A single histidine sits in a loop at this binding site, just ahead of a helix that carries an arginine and a lysine. Nearby lies a short, largely greasy stretch of valines and leucines. Our target is an HPr family phosphocarrier protein from Oceanidesulfovibrio, and our binder is a helical miniprotein of 78 residues. Nothing here has been measured: every structure and every effect on binding is a computed prediction.

Here is the target: MAERKDTMENAENGDVLTARTEVRVMNEQGLHARPAAKLAQEAQKYGCEVYLVAGDERVDAKSVVDILTLAAAHGTDLVLETQGEGASEAADRLALFFRNRFEDTV

And here is the starting binder: SPSPERLIDILEDVERMLEEMGSPEAEELKREAQELRREVRRMKHMSRRERRRMIRRLKRLFERAVELEAEEEEEESQ

Predicted structure:
């Protein structure tokens, strides 16, 4: 179940919907090429914009290279941010994808 | 912002992925990745503009690699 801090937010200006969800890198090797590619592929299934935020860095989660530039190690906390139509659902689905280490695991 | 060393690490990662695919199209992309990596190594100091250009080229190359992998996987399932 998502934490209560994972509140969905509507954009104040215009019709852009925005959602933010905290996620953590569970992969022992961090967000390297393989999990980064899987994350980007999953994010590309959604029409909304998808970003990963680490401190002051904000990258396009639909781009494997952009994800890799974060160099996020195991245990790193990130914010998953979605914008546009379907942003709320995308954030929920991608957060679950993060928890499963970008694969179907036990 | 990624350092030149980080860019080289990412490019080596991409090259390994492409080598495992083995197709002629993957070999062409691998050669492009190798050339980009050599360009990064030759730069003693990479300006912000040069870094942005290298990142865009790497991004396009990786996107093409992911597309190619998906196409080859689809062909195998048929």
């Amino acid at each position: 179940m998502a934490e209560r801090k994972d509140t969905m937010e509507n954009a104040e200006n215009g019709d852009v919907l925005t959602a933010r969800t905290e996620v953590r890198v569970m992969n022992e090797q961090g967000l390297h090429a393989r999990p980064a590619a899987k994350l980007a592929q999953e994010a590309q299934k959604y029409g909304c914009e998808v970003y990963l935020v680490a401190g002051d860095e904000r990258v396009d989660a639909k781009s494997v290279v952009d994800i890799l530039t974060l160099a996020a190690a195991h245990g790193t906390d990130l914010v998953l941010e979605t914008q546009g139509e379907g942003a709320s659902e995308a954030a929920d689905r991608l957060a679950l994808f993060f928890r499963n280490r970008f694969e179907d695991t036990v | 912002s990624p350092s030149p060393e980080r860019l080289i690490d990412i490019l080596e990662d991409v090259e390994r992925m492409l080598e495992e695919m083995g197709s002629p199209e993957a070999e062409e992309l691998k050669r492009e990745a190798q050339e980009l990596r050599r360009e990064v190594r030759r730069m003693k100091h990479m300006s912000r503009r040069e870094r942005r250009r290298m990142i865009r080229r790497l991004k396009r190359l990786f996107e093409r690699a992911v597309e190619l992998e998906a196409e080859e996987e689809e062909e195998e399932s048929q």

We begin with tryptophan in place of Met17, in the binder's first helix, and alanine in place of Ser23, in a loop. The starting design cannot be placed on the target with confidence, so we have no old contacts to consult. Predicted affinity rises sharply, and this variant becomes the running best. Trp17 lies against the target's Ala33, Arg34 and Ala37, while Ala23 makes no lasting contact. A broad ring suits a surface of small alanines and an arginine's aliphatic stem, so tryptophan is the likelier cause, though the two substitutions came together.

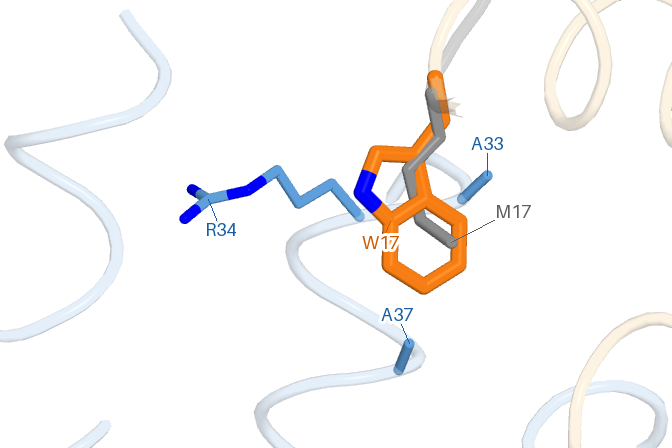
Tryptophan in place of Met17 beside target Ala33, Arg34 and Ala37, with the old binder laid onto the new pose; the old side chain is gray, the new one orange and the target's residues blue. Here and below, any dashes link polar atoms that lie close in one sampled model; the text goes by what most predictions agree on, which may be fewer bonds.

Now take valine in place of Ile10, a first-helix residue that rests on the target's Leu68. Predicted affinity falls, and we keep isoleucine. Valine still reaches Leu68, but with one carbon fewer it probably fills the space less snugly.

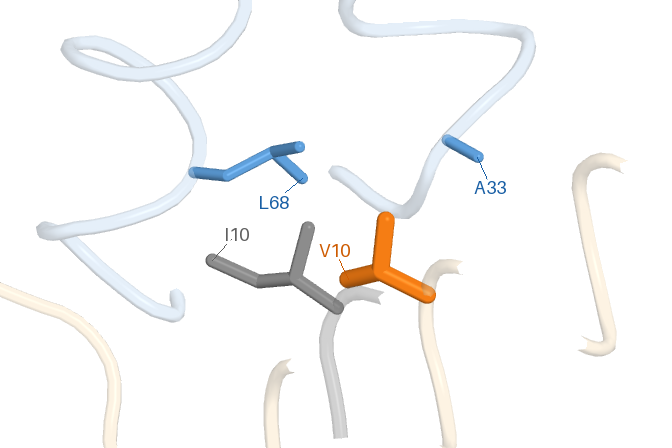
Valine in place of Ile10, with target Ala33 and Leu68.

One turn along, we try serine in place of Asp13. The aspartate touches the target's His32 and Ala33 and hydrogen-bonds to the Ala33 backbone. The substitution is predicted to stabilize the complex, and we carry it forward. Serine gives up the packing but keeps the hydrogen bond. Perhaps a small, neutral group supplies that bond without the cost of stripping water from a carboxylate.

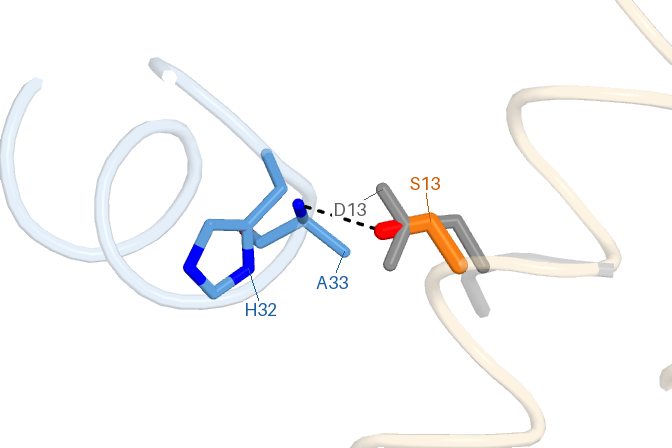
Serine in place of Asp13, with target His32 and Ala33.

With Ser13 present, valine in place of Ile10 comes up again, the isoleucine still lying on target Leu68. Predicted affinity falls steeply, so Ile10 stays. Valine retains that contact, and the binder even gains others, from Val14 to target Ala33 and from Val66 to target Ala37 and Gln41. These gains don't explain the result, but they show that more contacts need not mean a better fit.

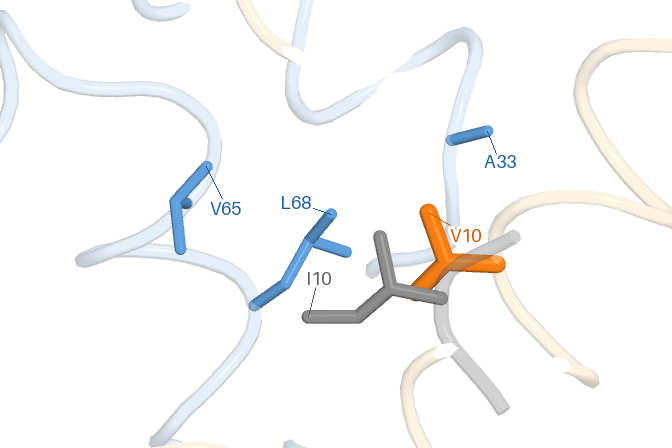
Valine in place of Ile10, with target Ala33, Val65 and Leu68.

The next variant combines glycine in place of Val14, isoleucine in place of Met43 and lysine in place of Ala70. Val14 only grazes the target's Ala33; the other two, in a loop and in the third helix, have no stable contact. Predicted affinity rises, and all three enter the running best. Gly14 still just brushes Ala33, Ile43 engages nothing, and Lys70 reaches target Gln41. Elsewhere, the binder's Pro2 and Ile10 meet target Thr69, its Lys59 forms a salt bridge with target Asp66, and its Phe62 leaves target Ala37. The binder seems to have settled a little differently, and we cannot say which substitution is responsible.

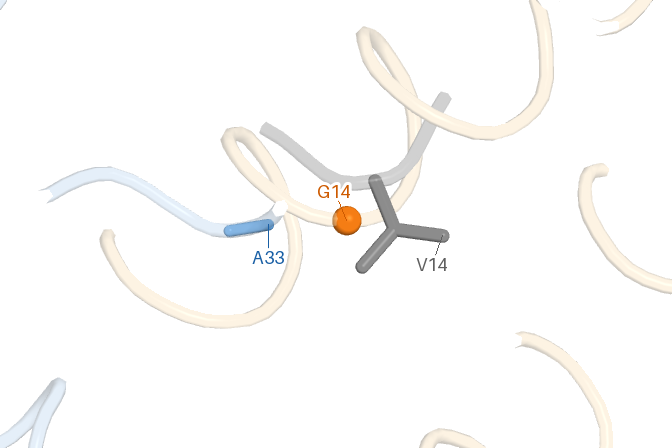
Glycine in place of Val14, with target Ala33.

Consider leucine in place of Arg6 together with methionine in place of Trp17. The arginine, early in the first helix, hydrogen-bonds to the backbone of target Thr69 and lies against Thr69 and Ala71; the tryptophan covers target Ala33, Arg34 and Ala37. The pair is predicted to destabilize the complex severely and is dropped. Leu6 keeps only the packing on Thr69, and Met17 reaches only Ala33. Losing the ring's coverage is a plausible cause, but the leucine could contribute too.

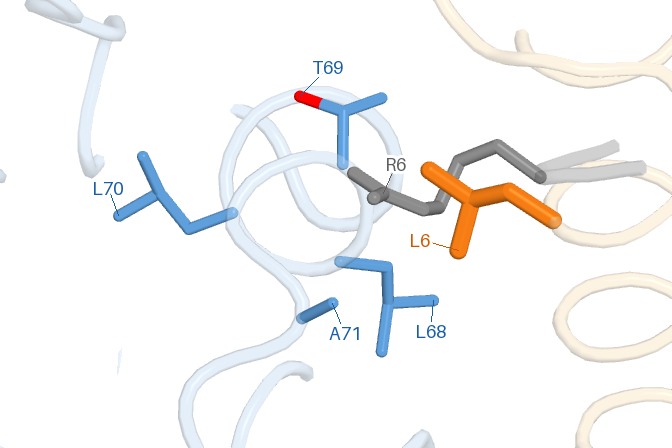
Leucine in place of Arg6, with target Leu68, Thr69, Leu70 and Ala71.

What about threonine in place of Arg6, on its own? Again the bond to target Thr69 and the packing on Thr69 and Ala71 are at stake. Predicted affinity holds roughly level, and the running best keeps arginine. Threonine hardly reaches Thr69, so the arginine's contacts appear dispensable.

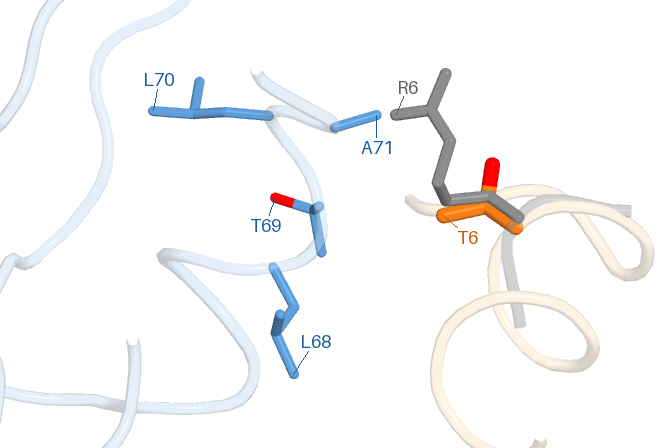
Threonine in place of Arg6, with target residues Leu68 through Ala71.

At the same spot, we put tryptophan in place of Arg6, over target Thr69 and Ala71. This is predicted to destabilize the complex greatly, and we discard it. The ring finds target Leu68 and Thr69, and binder Val66 gains target Ala37. However, the binder's Pro2 and Ile10 lose Thr69, and its Lys59 parts from target Asp66. A rigid, bulky ring here may nudge the whole binder out of position.

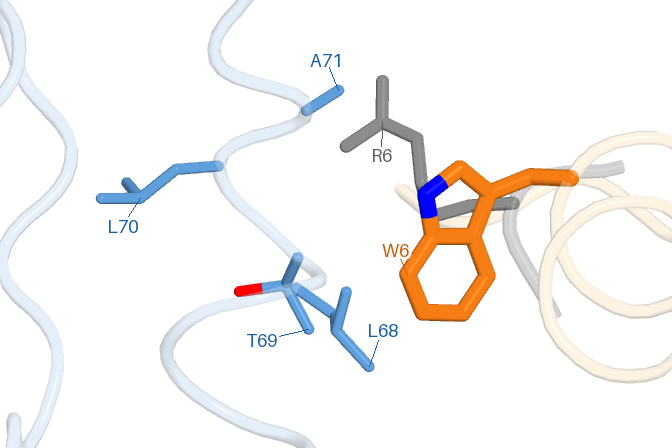
Tryptophan in place of Arg6, with target residues Leu68 through Ala71.

Turn to the binder's third helix, with alanine in place of Phe62. The phenylalanine spans the target's Val64, Val65 and Leu68. Predicted affinity falls a long way, and Phe62 remains. Alanine makes only glancing contact with the two valines, most likely leaving a hollow over this hydrophobic patch.

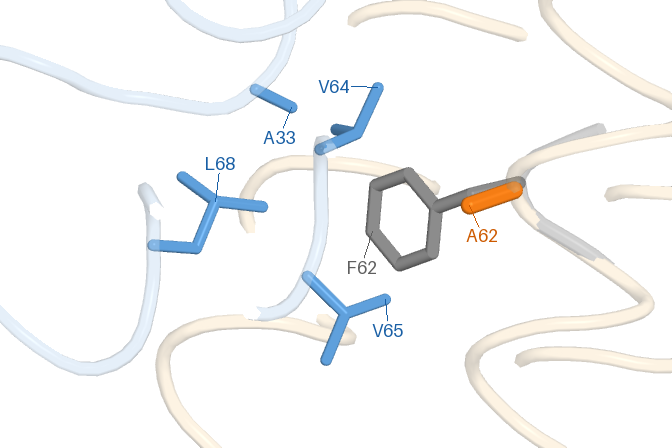
Alanine in place of Phe62, with target Ala33, Val64, Val65 and Leu68.

Farther down that helix comes proline in place of Glu69, whose carboxylate pairs with the target's Arg34 and Lys38. Predicted affinity falls, and the glutamate stays. Proline holds no contact with the target; binder Glu73 also loses its salt bridge to Lys38, and binder Arg6 leaves target Ala71. Lacking a backbone amide hydrogen, proline may distort the helix, so we cannot simply blame the missing charge.

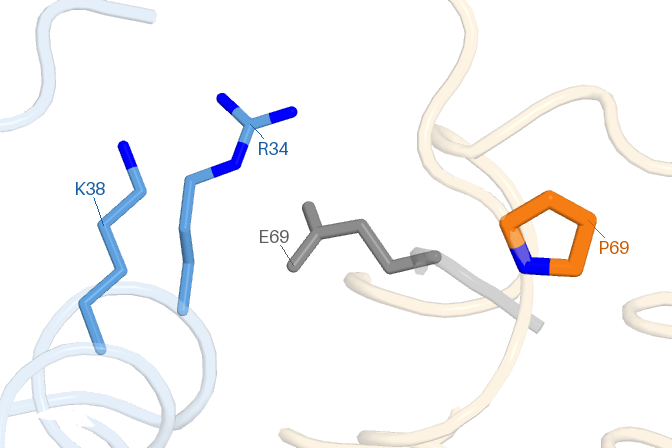
Proline in place of Glu69, with target Arg34 and Lys38.

Back in the first helix, we try tyrosine in place of Arg6, the residue that meets target Thr69 and Ala71. The result is a large fall in predicted affinity, and the running best is unchanged. Tyrosine hydrogen-bonds to the backbone of target Leu68 and touches Ala71, and binder Val66 picks up target Ala37. But the binder's Ile10, Lys59 and Phe62 lose target Thr69, Asp66 and Val65, respectively. As with tryptophan, the ring seems to win local contacts at the expense of the wider fit.

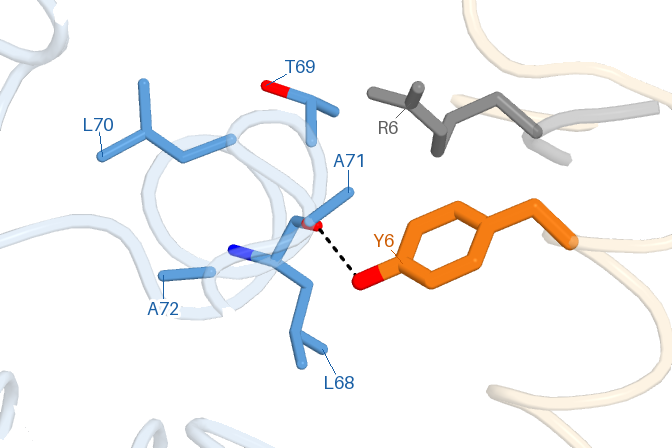
Tyrosine in place of Arg6, with target residues Leu68 through Ala72.

Next, serine in place of Ile10 is paired with aspartate in place of Glu69. The isoleucine lies on target Leu68 and Thr69, and the glutamate bridges to target Arg34 and Lys38. Together they are predicted to destabilize the complex markedly, and neither is kept. Ser10 retains only Leu68, and the shorter Asp69 only Lys38. The valine results make position 10 a reasonable suspect, but this variant cannot separate the two.

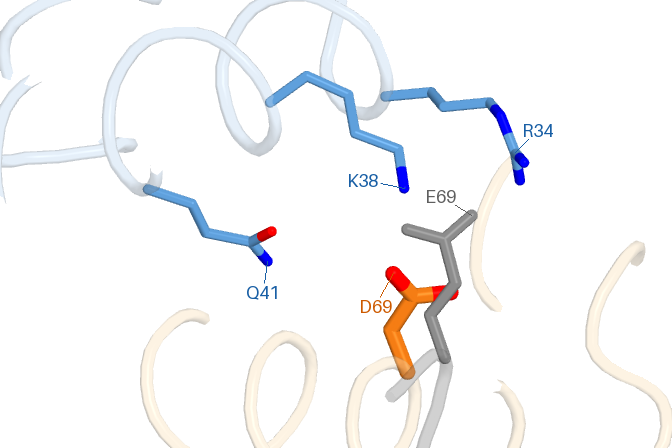
Aspartate in place of Glu69, with target Arg34, Lys38 and Gln41.

Now we combine tyrosine in place of Arg6 with asparagine in place of Gly14. The arginine contacts target Thr69 and Ala71, while the glycine skims target Ala33. Predicted affinity falls heavily, and we set the pair aside. No reliable pose emerges, so there are no new contacts to interpret. Tyrosine was already costly alone; asparagine might add crowding near Ala33.

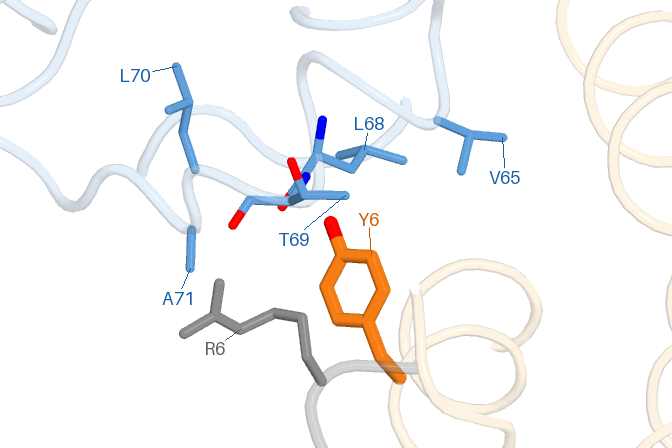
Tyrosine in place of Arg6, with target Val65 and Leu68 through Ala71.

Take phenylalanine in place of Leu58, which sits in the third helix against the target's Val65. It is predicted to destabilize the complex strongly, so leucine stays. The ring still touches Val65, but we see the pattern that came with Tyr6: binder Val66 gains target Ala37, while the binder's Ile10, Lys59 and Phe62 lose target Thr69, Asp66 and Val65. Presumably the ring is too large to fit without moving its neighbours.

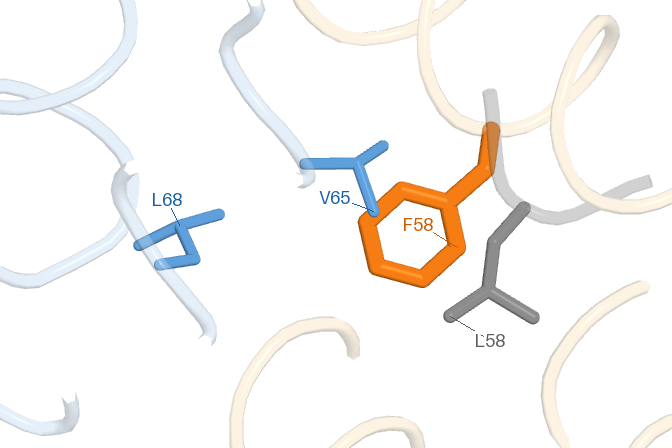
Phenylalanine in place of Leu58, with target Val65 and Leu68.

Another variant has threonine in place of Arg6 and arginine in place of His45. Arg6 meets target Thr69 and Ala71, whereas His45, in a binder loop, has no persistent contact. Predicted affinity is essentially unchanged, and we adopt neither. Thr6 again only grazes Thr69, and Arg45 finds no partner, consistent with what threonine did alone.

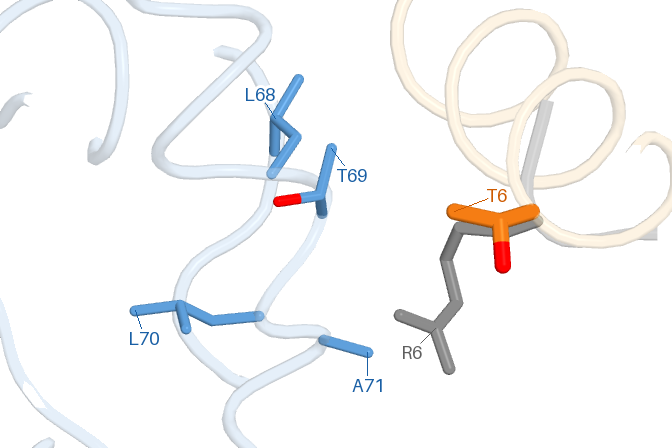
Threonine in place of Arg6, with target residues Leu68 through Ala71.

Along the third helix, we make three substitutions: serine in place of Lys59, leucine in place of Glu69 and aspartate in place of Lys70. Lys59 lies on target Val65 and pairs with target Asp66, Glu69 pairs with target Arg34 and Lys38, and Lys70 touches target Gln41. Predicted affinity falls sharply, and none goes forward. Ser59 scarcely reaches Val65, Leu69 leans on Lys38, and Asp70 hydrogen-bonds to Gln41. Binder Val66 gains target Ala37, while the binder's Arg6 and Ile10 lose target Ala71 and Thr69. Removing salt bridges at both ends of this face may be the trouble, but no single substitution can be blamed.

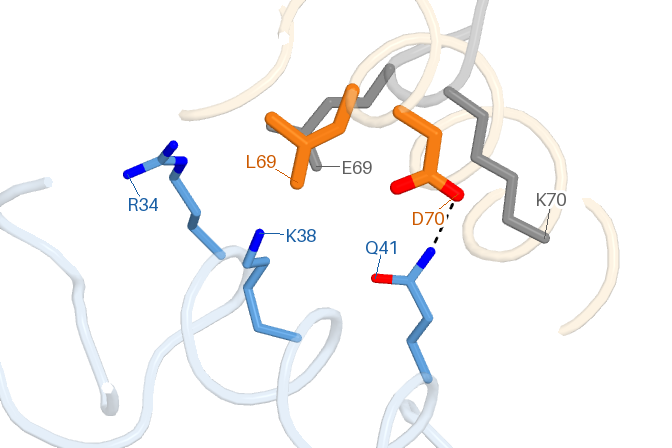
Leucine in place of Glu69 and aspartate in place of Lys70, with target Arg34, Lys38 and Gln41.

We return to the contact with target Val65, using glutamate in place of Leu58. The complex is predicted to be greatly destabilized, and we retain leucine. Glutamate makes only faint contact with the valine, and a charge is a poor partner for a hydrocarbon side chain. Taken with phenylalanine, this suggests that both shape and hydrophobicity matter here.

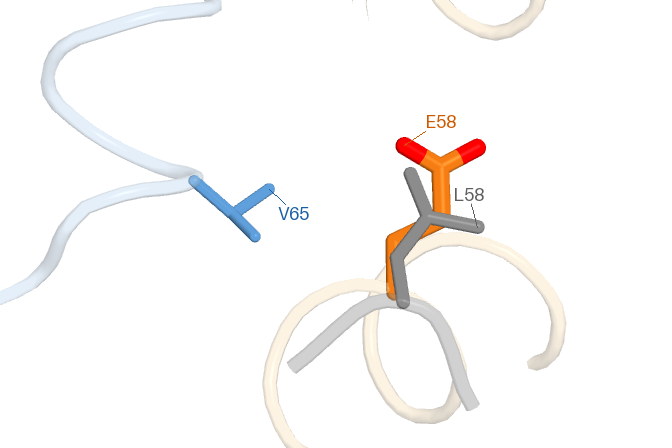
Glutamate in place of Leu58, with target Val65.

Now try threonine in place of Glu69, the partner of target Arg34 and Lys38. Predicted affinity stays about where it was, and the running best keeps glutamate. Threonine gives up both salt bridges and hydrogen-bonds to target Gln41 instead. Either that bond compensates or the bridges contribute little. In both cases, proline's penalty looks more like a backbone problem than a matter of charge.

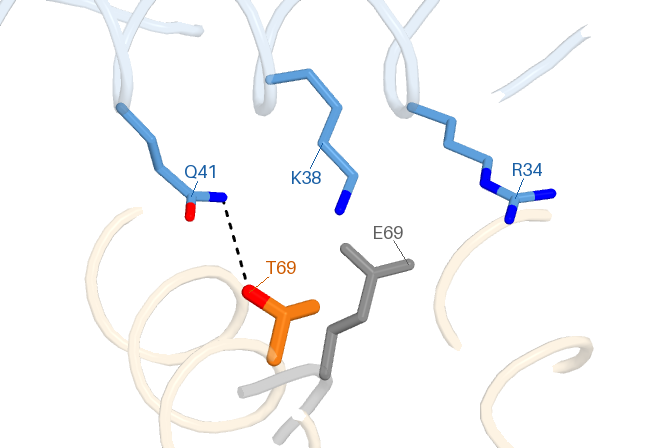
Threonine in place of Glu69, with target Arg34, Lys38 and Gln41.

Then comes proline in place of Phe62, the ring lying across target Val64, Val65 and Leu68. Predicted affinity falls steeply, and phenylalanine stays. Proline reaches only Val64; binder Ile10 loses target Thr69, while binder Val66 gains target Ala37. Like alanine, proline leaves much of the patch uncovered, and it probably strains the helix as well.

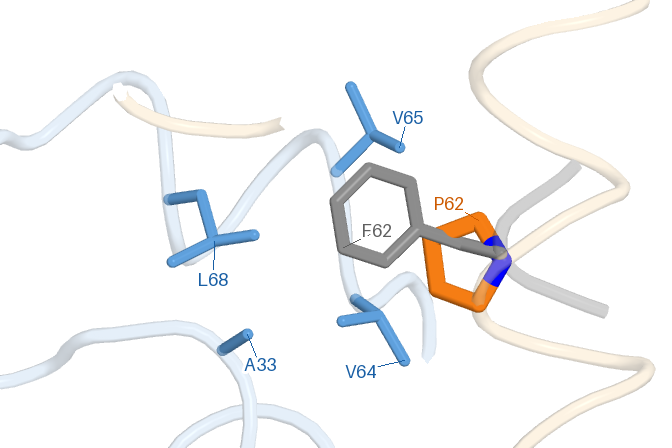
Proline in place of Phe62, with target Ala33, Val64, Val65 and Leu68.

The best design overall is therefore the one carrying Ser13, Gly14, Trp17, Ala23, Ile43 and Lys70. Its predicted affinity is far above that of the start, and its interface is modelled with confidence.

Here is its sequence: SPSPERLIDILESGERWLEEMGAPEAEELKREAQELRREVRRIKHMSRRERRRMIRRLKRLFERAVELEKEEEEEESQ

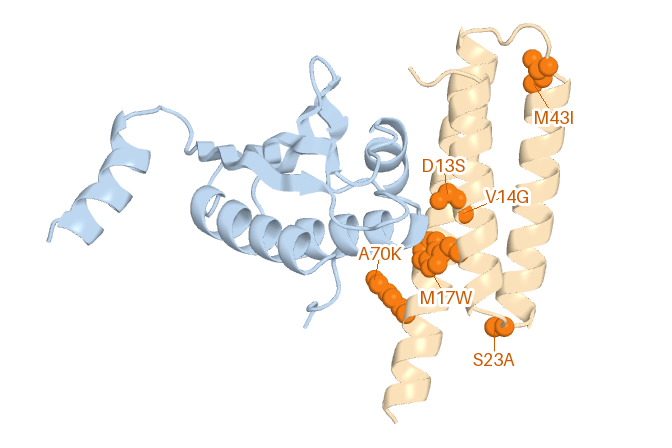
The whole final complex, with the target pale blue, the binder pale orange and the side chains that differ from the start as orange spheres.

So what does this target want? Above all, the predictions favor well-fitted hydrophobic side chains from the binder's first and third helices: phenylalanine at 62 across target Val64, Val65 and Leu68, leucine at 58 on Val65, and isoleucine at 10 on Leu68 and Thr69. They also favor tryptophan at 17 over target Ala33, Arg34 and Ala37, although it was never changed alone, and a small, neutral serine at 13 bonded to the Ala33 backbone.

Around that core, the favored design pairs its Lys59 with target Asp66, sets Glu69 and Glu73 against the target's basic helix, and rests Val66 and Lys70 on target Gln41. The evidence for these is thinner, and at binder position 69 threonine does about as well as glutamate, just as it matches arginine at position 6.

The predictions argue against shrinking binder positions 10 or 62, placing an aromatic ring at 6 or 58, putting glutamate at 58, or introducing proline at 62 or 69. They favor a new contact only when it leaves the rest of the interface well seated.